The target was a bacterial DUF3037 domain-containing protein: MPMPDSADQPRPQSHPYEYALIRVVPRVDREEFVNVGVILLCRTLHFLDLRLRVDEARLLALHPGVDLDQVRAHLALIPQVMAGAGPFAGLDRAERFRWVAAPHSTTVQASPIHSGLCQDPVTALEQIFNKMVG

The starting binder was a nanobody, numbered sequentially along its chain: EVQLVESGGGLVQPGGSLRLSCAASGGTSGIRHVGWFRQAPGKEREFVAAILVDTGITAYADSVKGRFTISADNSKNTAYLQMNSLKPEDTAVYYCAKLGLFSPIDWGQGTLVTVSS

In silico complex, binder last:
Amino acid sequence: MPMPDSADQPRPQSHPYEYALIRVVPRVDREEFVNVGVILLCRTLHFLDLRLRVDEARLLALHPGVDLDQVRAHLALIPQVMAGAGPFAGLDRAERFRWVAAPHSTTVQASPIHSGLCQDPVTALEQIFNKMVG
Amino acid sequence: EVQLVESGGGLVQPGGSLRLSCAASGGTSGIRHVGWFRQAPGKEREFVAAILVDTGITAYADSVKGRFTISADNSKNTAYLQMNSLKPEDTAVYYCAKLGLFSPIDWGQGTLVTVSS
Repeated sequence: MPMPDSADQPRPQSHPYEYALIRVVPRVDREEFVNVGVILLCRTLHFLDLRLRVDEARLLALHPGVDLDQVRAHLALIPQVMAGAGPFAGLDRAERFRWVAAPHSTTVQASPIHSGLCQDPVTALEQIFNKMVG
Repeated sequence: EVQLVESGGGLVQPGGSLRLSCAASGGTSGIRHVGWFRQAPGKEREFVAAILVDTGITAYADSVKGRFTISADNSKNTAYLQMNSLKPEDTAVYYCAKLGLFSPIDWGQGTLVTVSS
């Protein structure tokens, strides 16, 4: 949808993005979760980034027996994917996004993929993070 | 745009230690997700370590686990790689890069680490 123009102002550009929420599921069989992050892909701007914040008190409130060391170990796969470590070395940016956003049956899972438009993907990532995680 | 500059390399004997620094310069974006990589002569660049600064979550290549420690100081916009128990196999040019903007990556000059007796 085009924005209104004036003779003195350039038209802002909009870029499509995709994102998924990163979730900790203390008991996989109960499917209860806490959102702990956002990963966002903006293909046209060659952008892939994420924010994480793990609220351990909220996790313990859902399940007092949660194994926080296991949660951290599963989350540590994310920087390996993002960096292209070992088996991930051949993945491009979109493939890395898809890996993090893919369904998993562990204590770290992802939401369905969502899409939107932004002018600046850094700002979009922060806004989604603050709304959905923060 | 933020540029990452590596420093701290040098010549060290086997079993020795070095600490590498990865400092942000320019731009308004701080360091948030940083990876260290290395490239030995005639070999492909390989992953060494990564840190997600907001959470402190780290990851390491198997070859360096227990010997290398990645860390960050947000007040200085600097990440560090503490390398202990160095081996000749660790000889390489070491690079740091932002993890969130991986492709295409504009690699810096790196910092040379030579482990030799």

All structures and binding effects described here were predicted computationally, and none was measured.

With R32→K + L52→V + A59→V + F102→M in place, the binder was predicted to fall far short of the starting design. Originally, binder R32 formed salt bridges with target D49 and E126, while binder L52 and A59 rested against target P79 and Q80, respectively. Binder F102 had no steady partner. The variant could not be placed reliably, so no single mutation could be blamed.

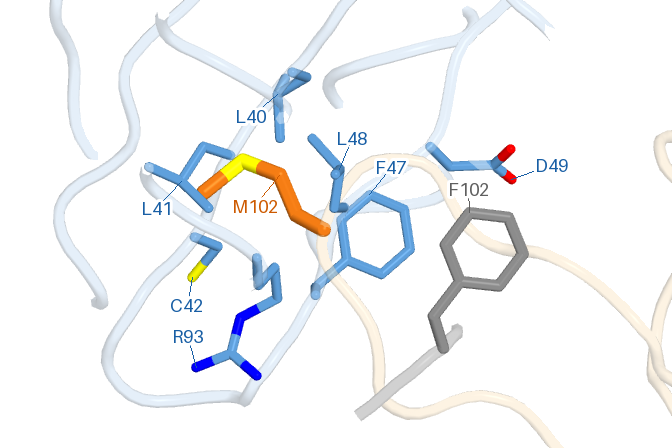
F102→M overlaid on the earlier pose, with the old side chain gray, the new one orange and target residues, including F47 and R93, blue. Dashes in these pictures mark polar contacts in a single prediction; the text goes by what most predictions agree on, which may be fewer bonds.

The predicted effect of D54→E was improved target engagement. This CDR2 residue kept its salt bridge to target R51 and now also lay against the arginine, suggesting that the extra methylene added contact while preserving the charge pair. The variant became the running best.

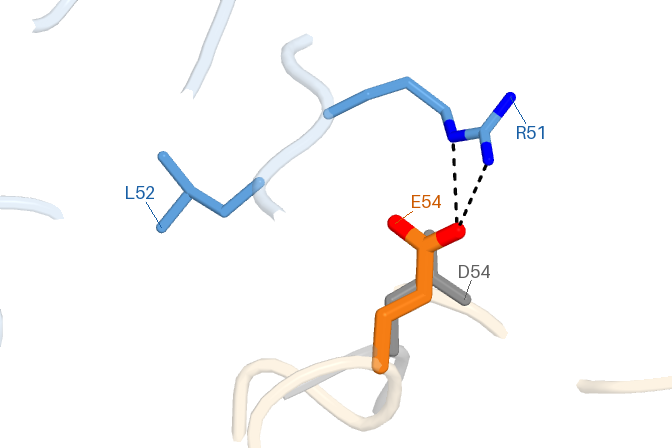
D54→E beside target R51 and L52.

Given R32→H + H33→V + E54→D + F102→Y, the binder was expected to bind less well than the running best. CDR1 lost its salt bridge to target D49 and its hydrogen bond to the target L50 backbone, and binder D54 retained only the salt bridge. In CDR3, position 102 moved from target R93 to L45 and F47, which apparently did not compensate.

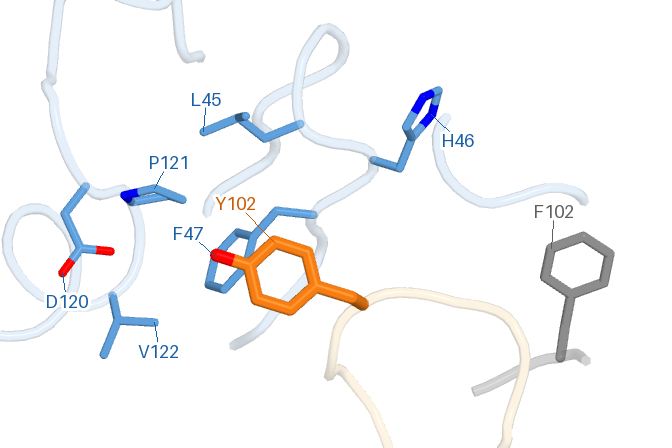
F102→Y near target L45 and F47, with the old binder overlaid on the new pose.

In the R32→H + H33→V + L52→A + F102→Y variant, predicted recognition roughly equalled that of the running best, which was retained. Shortening binder L52 nearly removed its contact with target L52 and P79. However, binder V33 and A50 met that proline, binder E54 gained a salt bridge to target R53, and binder Y102 lay against target L45, F47 and P121 while hydrogen bonding to D120. Gains and losses seemed to cancel.

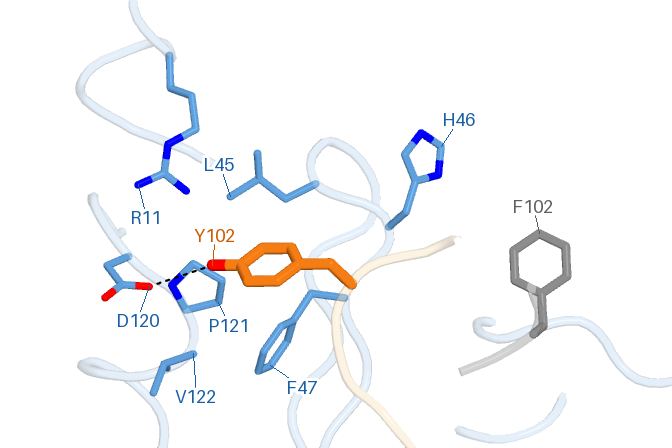
F102→Y near target F47, D120 and P121, with the old binder overlaid on the new pose.

Modelled binding after T58→L was weaker. Both side chains only grazed target A76, and the binder even gained contacts elsewhere, with target P79 and R96. The contacts did not explain the decline.

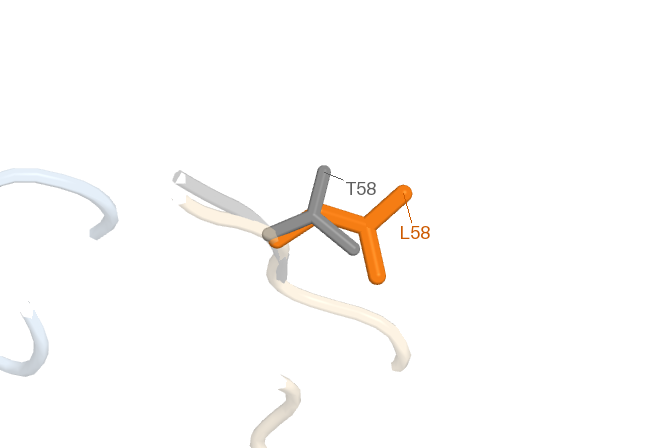
T58→L, with no target residue close enough to draw.

With T55→R + L99→F in place, the binder was predicted to underperform the running best by a wide margin. Binder T55 had contacted target L52, and binder L99 had covered target P79 and A83. No dependable arrangement emerged, possibly because the larger side chains did not fit.

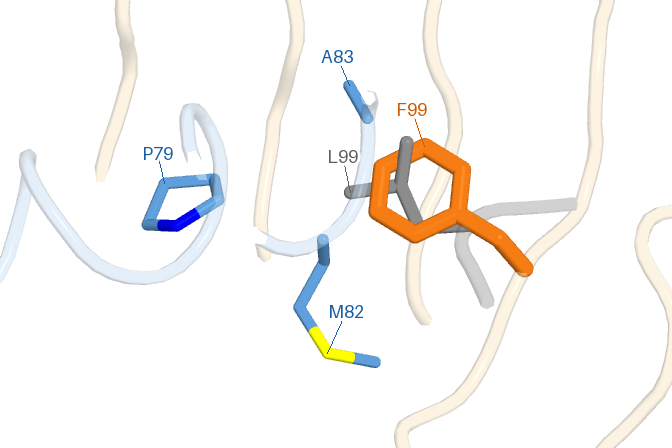
L99→F overlaid on the earlier pose, near target P79, M82 and A83.

The computed effect of L52→H + E54→N was a large reduction in engagement. The mutations replaced the binder leucine facing target L52 and P79 with a polar ring and neutralized the partner of target R51. Either could have been costly, but the new geometry was too uncertain to tell.

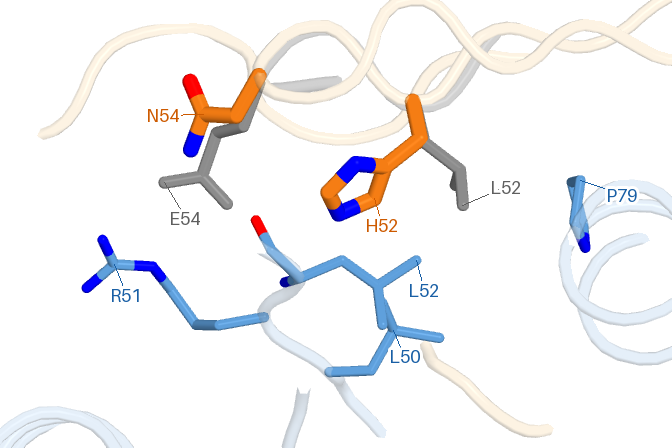
L52→H + E54→N overlaid on the earlier pose, near target R51, L52 and P79.

Given H33→M + T55→F, the binder was expected to bind far worse, and its position was unresolved. Methionine could hardly reproduce the hydrogen bond from binder H33 to the target L50 backbone, and phenylalanine may have crowded target L52, where threonine had fitted.

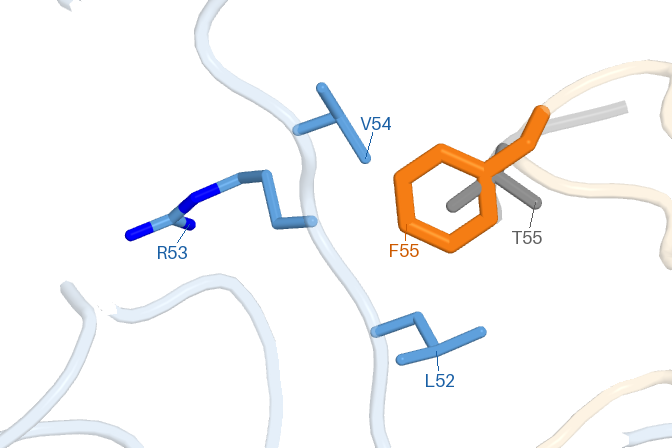
T55→F beside target L52, R53 and V54.

In the H33→Y + A50→F + K98→Q + L99→Y variant, predicted recognition was far poorer. Binder H33 had engaged target L50, binder A50 and L99 had bordered target P79, and binder K98 had lacked a steady contact. Large aromatic groups may have overfilled this region, although no trustworthy complex was available to show it.

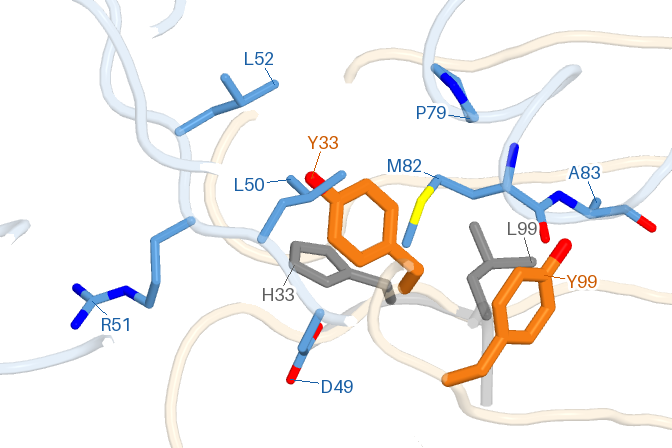
L99→Y + H33→Y overlaid on the earlier pose, near target L50, P79 and A83.

Predicted binding after T55→V + L101→G was much stronger. Binder V55 kept the contact with target L52, added R53 and made a backbone hydrogen bond to target R72. Binder L101 had had no stable partner, whereas glycine paired backbone to backbone with target strand residue L48, perhaps helped by its flexibility. Target D49 exchanged its salt bridge with binder R32 for a hydrogen bond with binder H33. Neither mutation was tested alone, and both were carried forward.

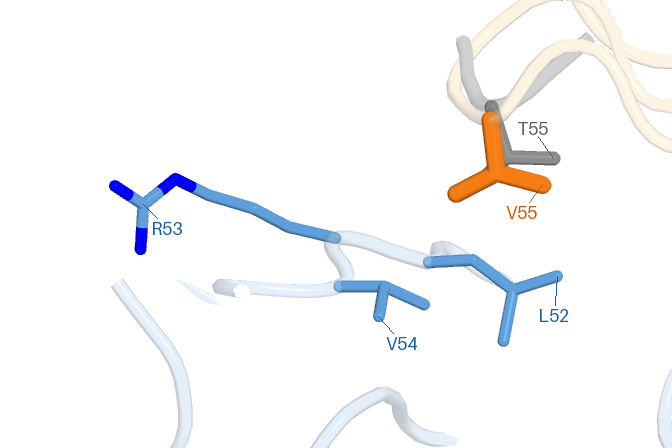
T55→V beside target L52, R53 and V54.

With V55→F + G56→D + A59→V + L99→F in place, the binder was predicted to fall far below the new running best and lacked a credible placement. Every mutation enlarged a residue at or near the interface, with position 55 facing target L52 and R53, 56 near R72, 59 against P79 and Q80, and 99 against M82 and A83. Crowding was a plausible cause.

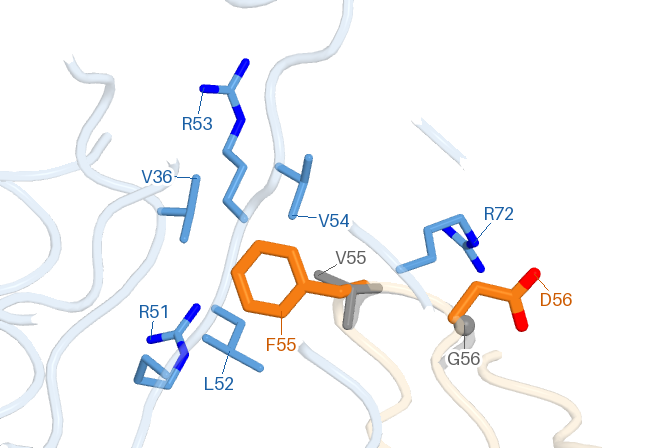
V55→F + G56→D overlaid on the earlier pose, near target L52, R53 and R72.

The modelled effect of H33→F + E54→D + V55→T + G101→L was sharply reduced engagement, with no well-defined complex. This variant reversed every mutation adopted so far. It also removed the side chain through which binder H33 had hydrogen bonded to target D49 and L50, although the reversions alone might have explained the loss.

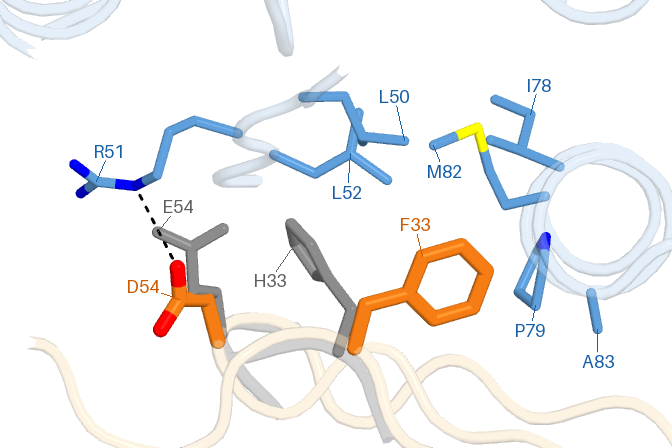
H33→F + E54→D near target L50, R51 and P79.

Given F102→Y alone, the binder was expected to bind about as well as before, and the running best stood. Both rings lay against target L45, F47, P121 and V122, suggesting that the hydroxyl added little at this hydrophobic patch.

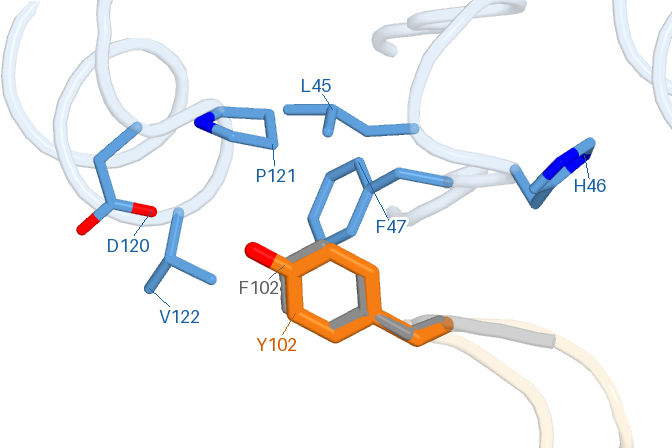
F102→Y beside target L45, F47, P121 and V122.

In the R32→H + H33→V + G56→S + F102→Y variant, predicted recognition improved. Binder R32 had paired with target E126 but also sat near the like-charged R51. Its replacement, H32, probably eased that repulsion and took over the hydrogen bonds to target D49 and L50 from position 33, where valine now contacted target L50 and M82. Binder S56 had no steady contact, and Y102 occupied the same patch as before. These changes pointed to CDR1 without isolating it, and all four mutations were carried forward.

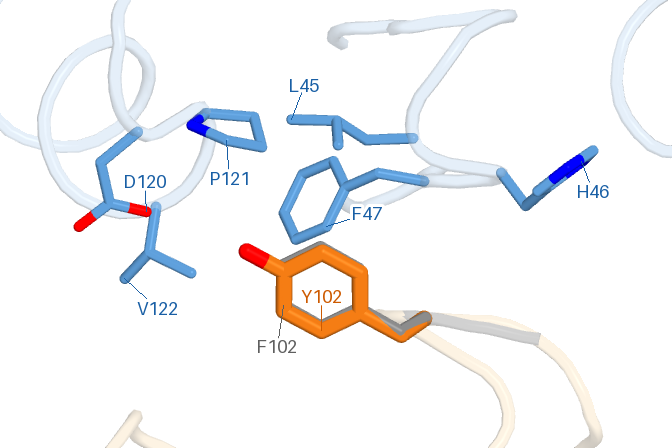
F102→Y among target L45, F47, D120 and P121.

Computed binding after S29→D + A59→Q + G100→D + S103→D was much weaker, and the binder's orientation became uncertain. Binder S29 and A59 had touched target V122 and Q80, binder G100 had skirted target D49, and binder S103 had hydrogen bonded to target H46 and R93. Added bulk, or negative charge near target V122 and D49, may have disrupted this fit.

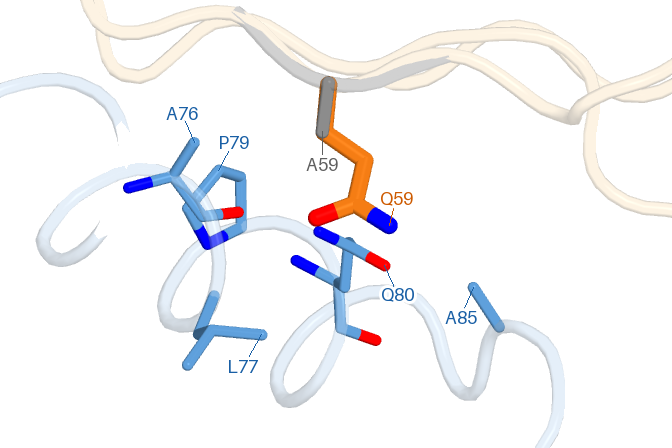
A59→Q overlaid on the earlier pose, near target P79 and Q80.

With T58→S in place, the binder was predicted to roughly match the running best, and the mutation was not kept. Serine, like threonine, only brushed target A76, so the lost methyl group apparently mattered little.

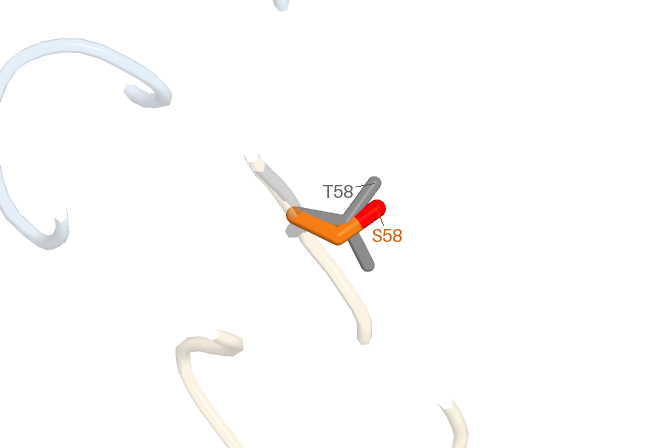
T58→S, with no target residue close enough to draw.

The predicted effect of E54→K was a large loss of engagement. Binder E54 had formed a salt bridge with target R51 and a hydrogen bond to the target L52 backbone. No reliable complex was obtained with lysine, most plausibly because the charge reversal turned attraction into repulsion.

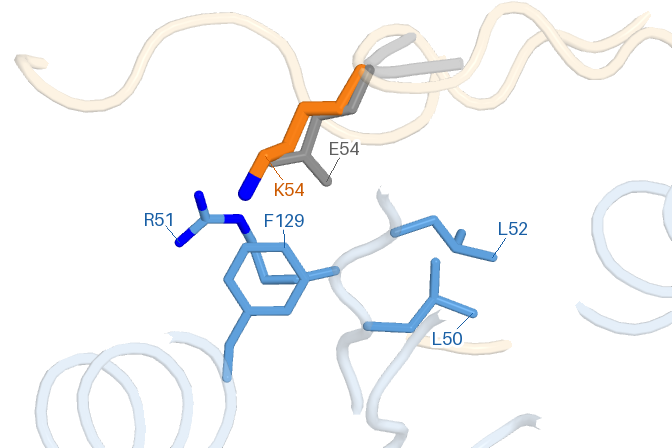
E54→K overlaid on the earlier pose, near target R51 and L52.

The best design overall, predicted to bind far better than the start and with a confidently modelled interface, carried R32→H + H33→V + D54→E + T55→V + G56→S + L101→G + F102→Y: EVQLVESGGGLVQPGGSLRLSCAASGGTSGIHVVGWFRQAPGKEREFVAAILVEVSITAYADSVKGRFTISADNSKNTAYLQMNSLKPEDTAVYYCAKLGGYSPIDWGQGTLVTVSS

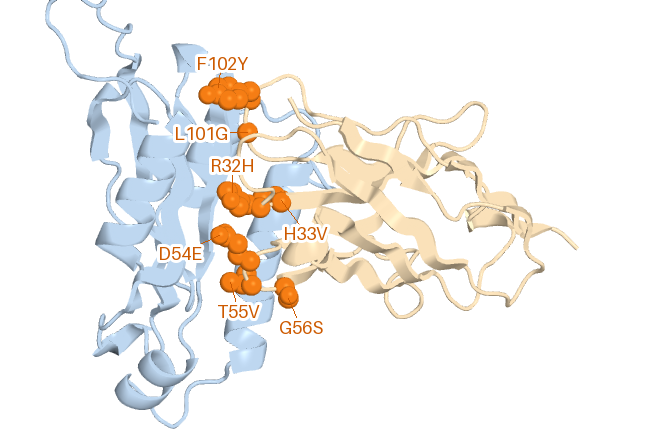
The final complex, with the target pale blue, the binder pale orange and side chains that differ from the start as orange spheres.

The predictions favored a binder that engaged both the target's H46–R53 strand and the helical surface around P79 and A83. The clearest preference was for glutamate at binder position 54, opposite target R51. Valine at 55 with glycine at 101 was strongly favored as a pair. A hydrogen-bonding histidine at 32 beside valine at 33 appeared in an improved variant only on that background, and alongside other mutations. Binder position 102 accepted either phenylalanine or tyrosine against the target's L45, F47, P121 and V122 patch, while binder S103 extended the backbone pairing. The helical surface was covered by nonpolar binder residues: F37, F47, A50, L52, I57, A59 and L99.

The predictions disfavored lysine at binder position 54 and, for unclear reasons, leucine at 58. They also argued against bulky replacements at 55, 59 and 99, phenylalanine or tyrosine at 33, and aspartates at 29, 100 and 103, although that evidence came only from combined mutations.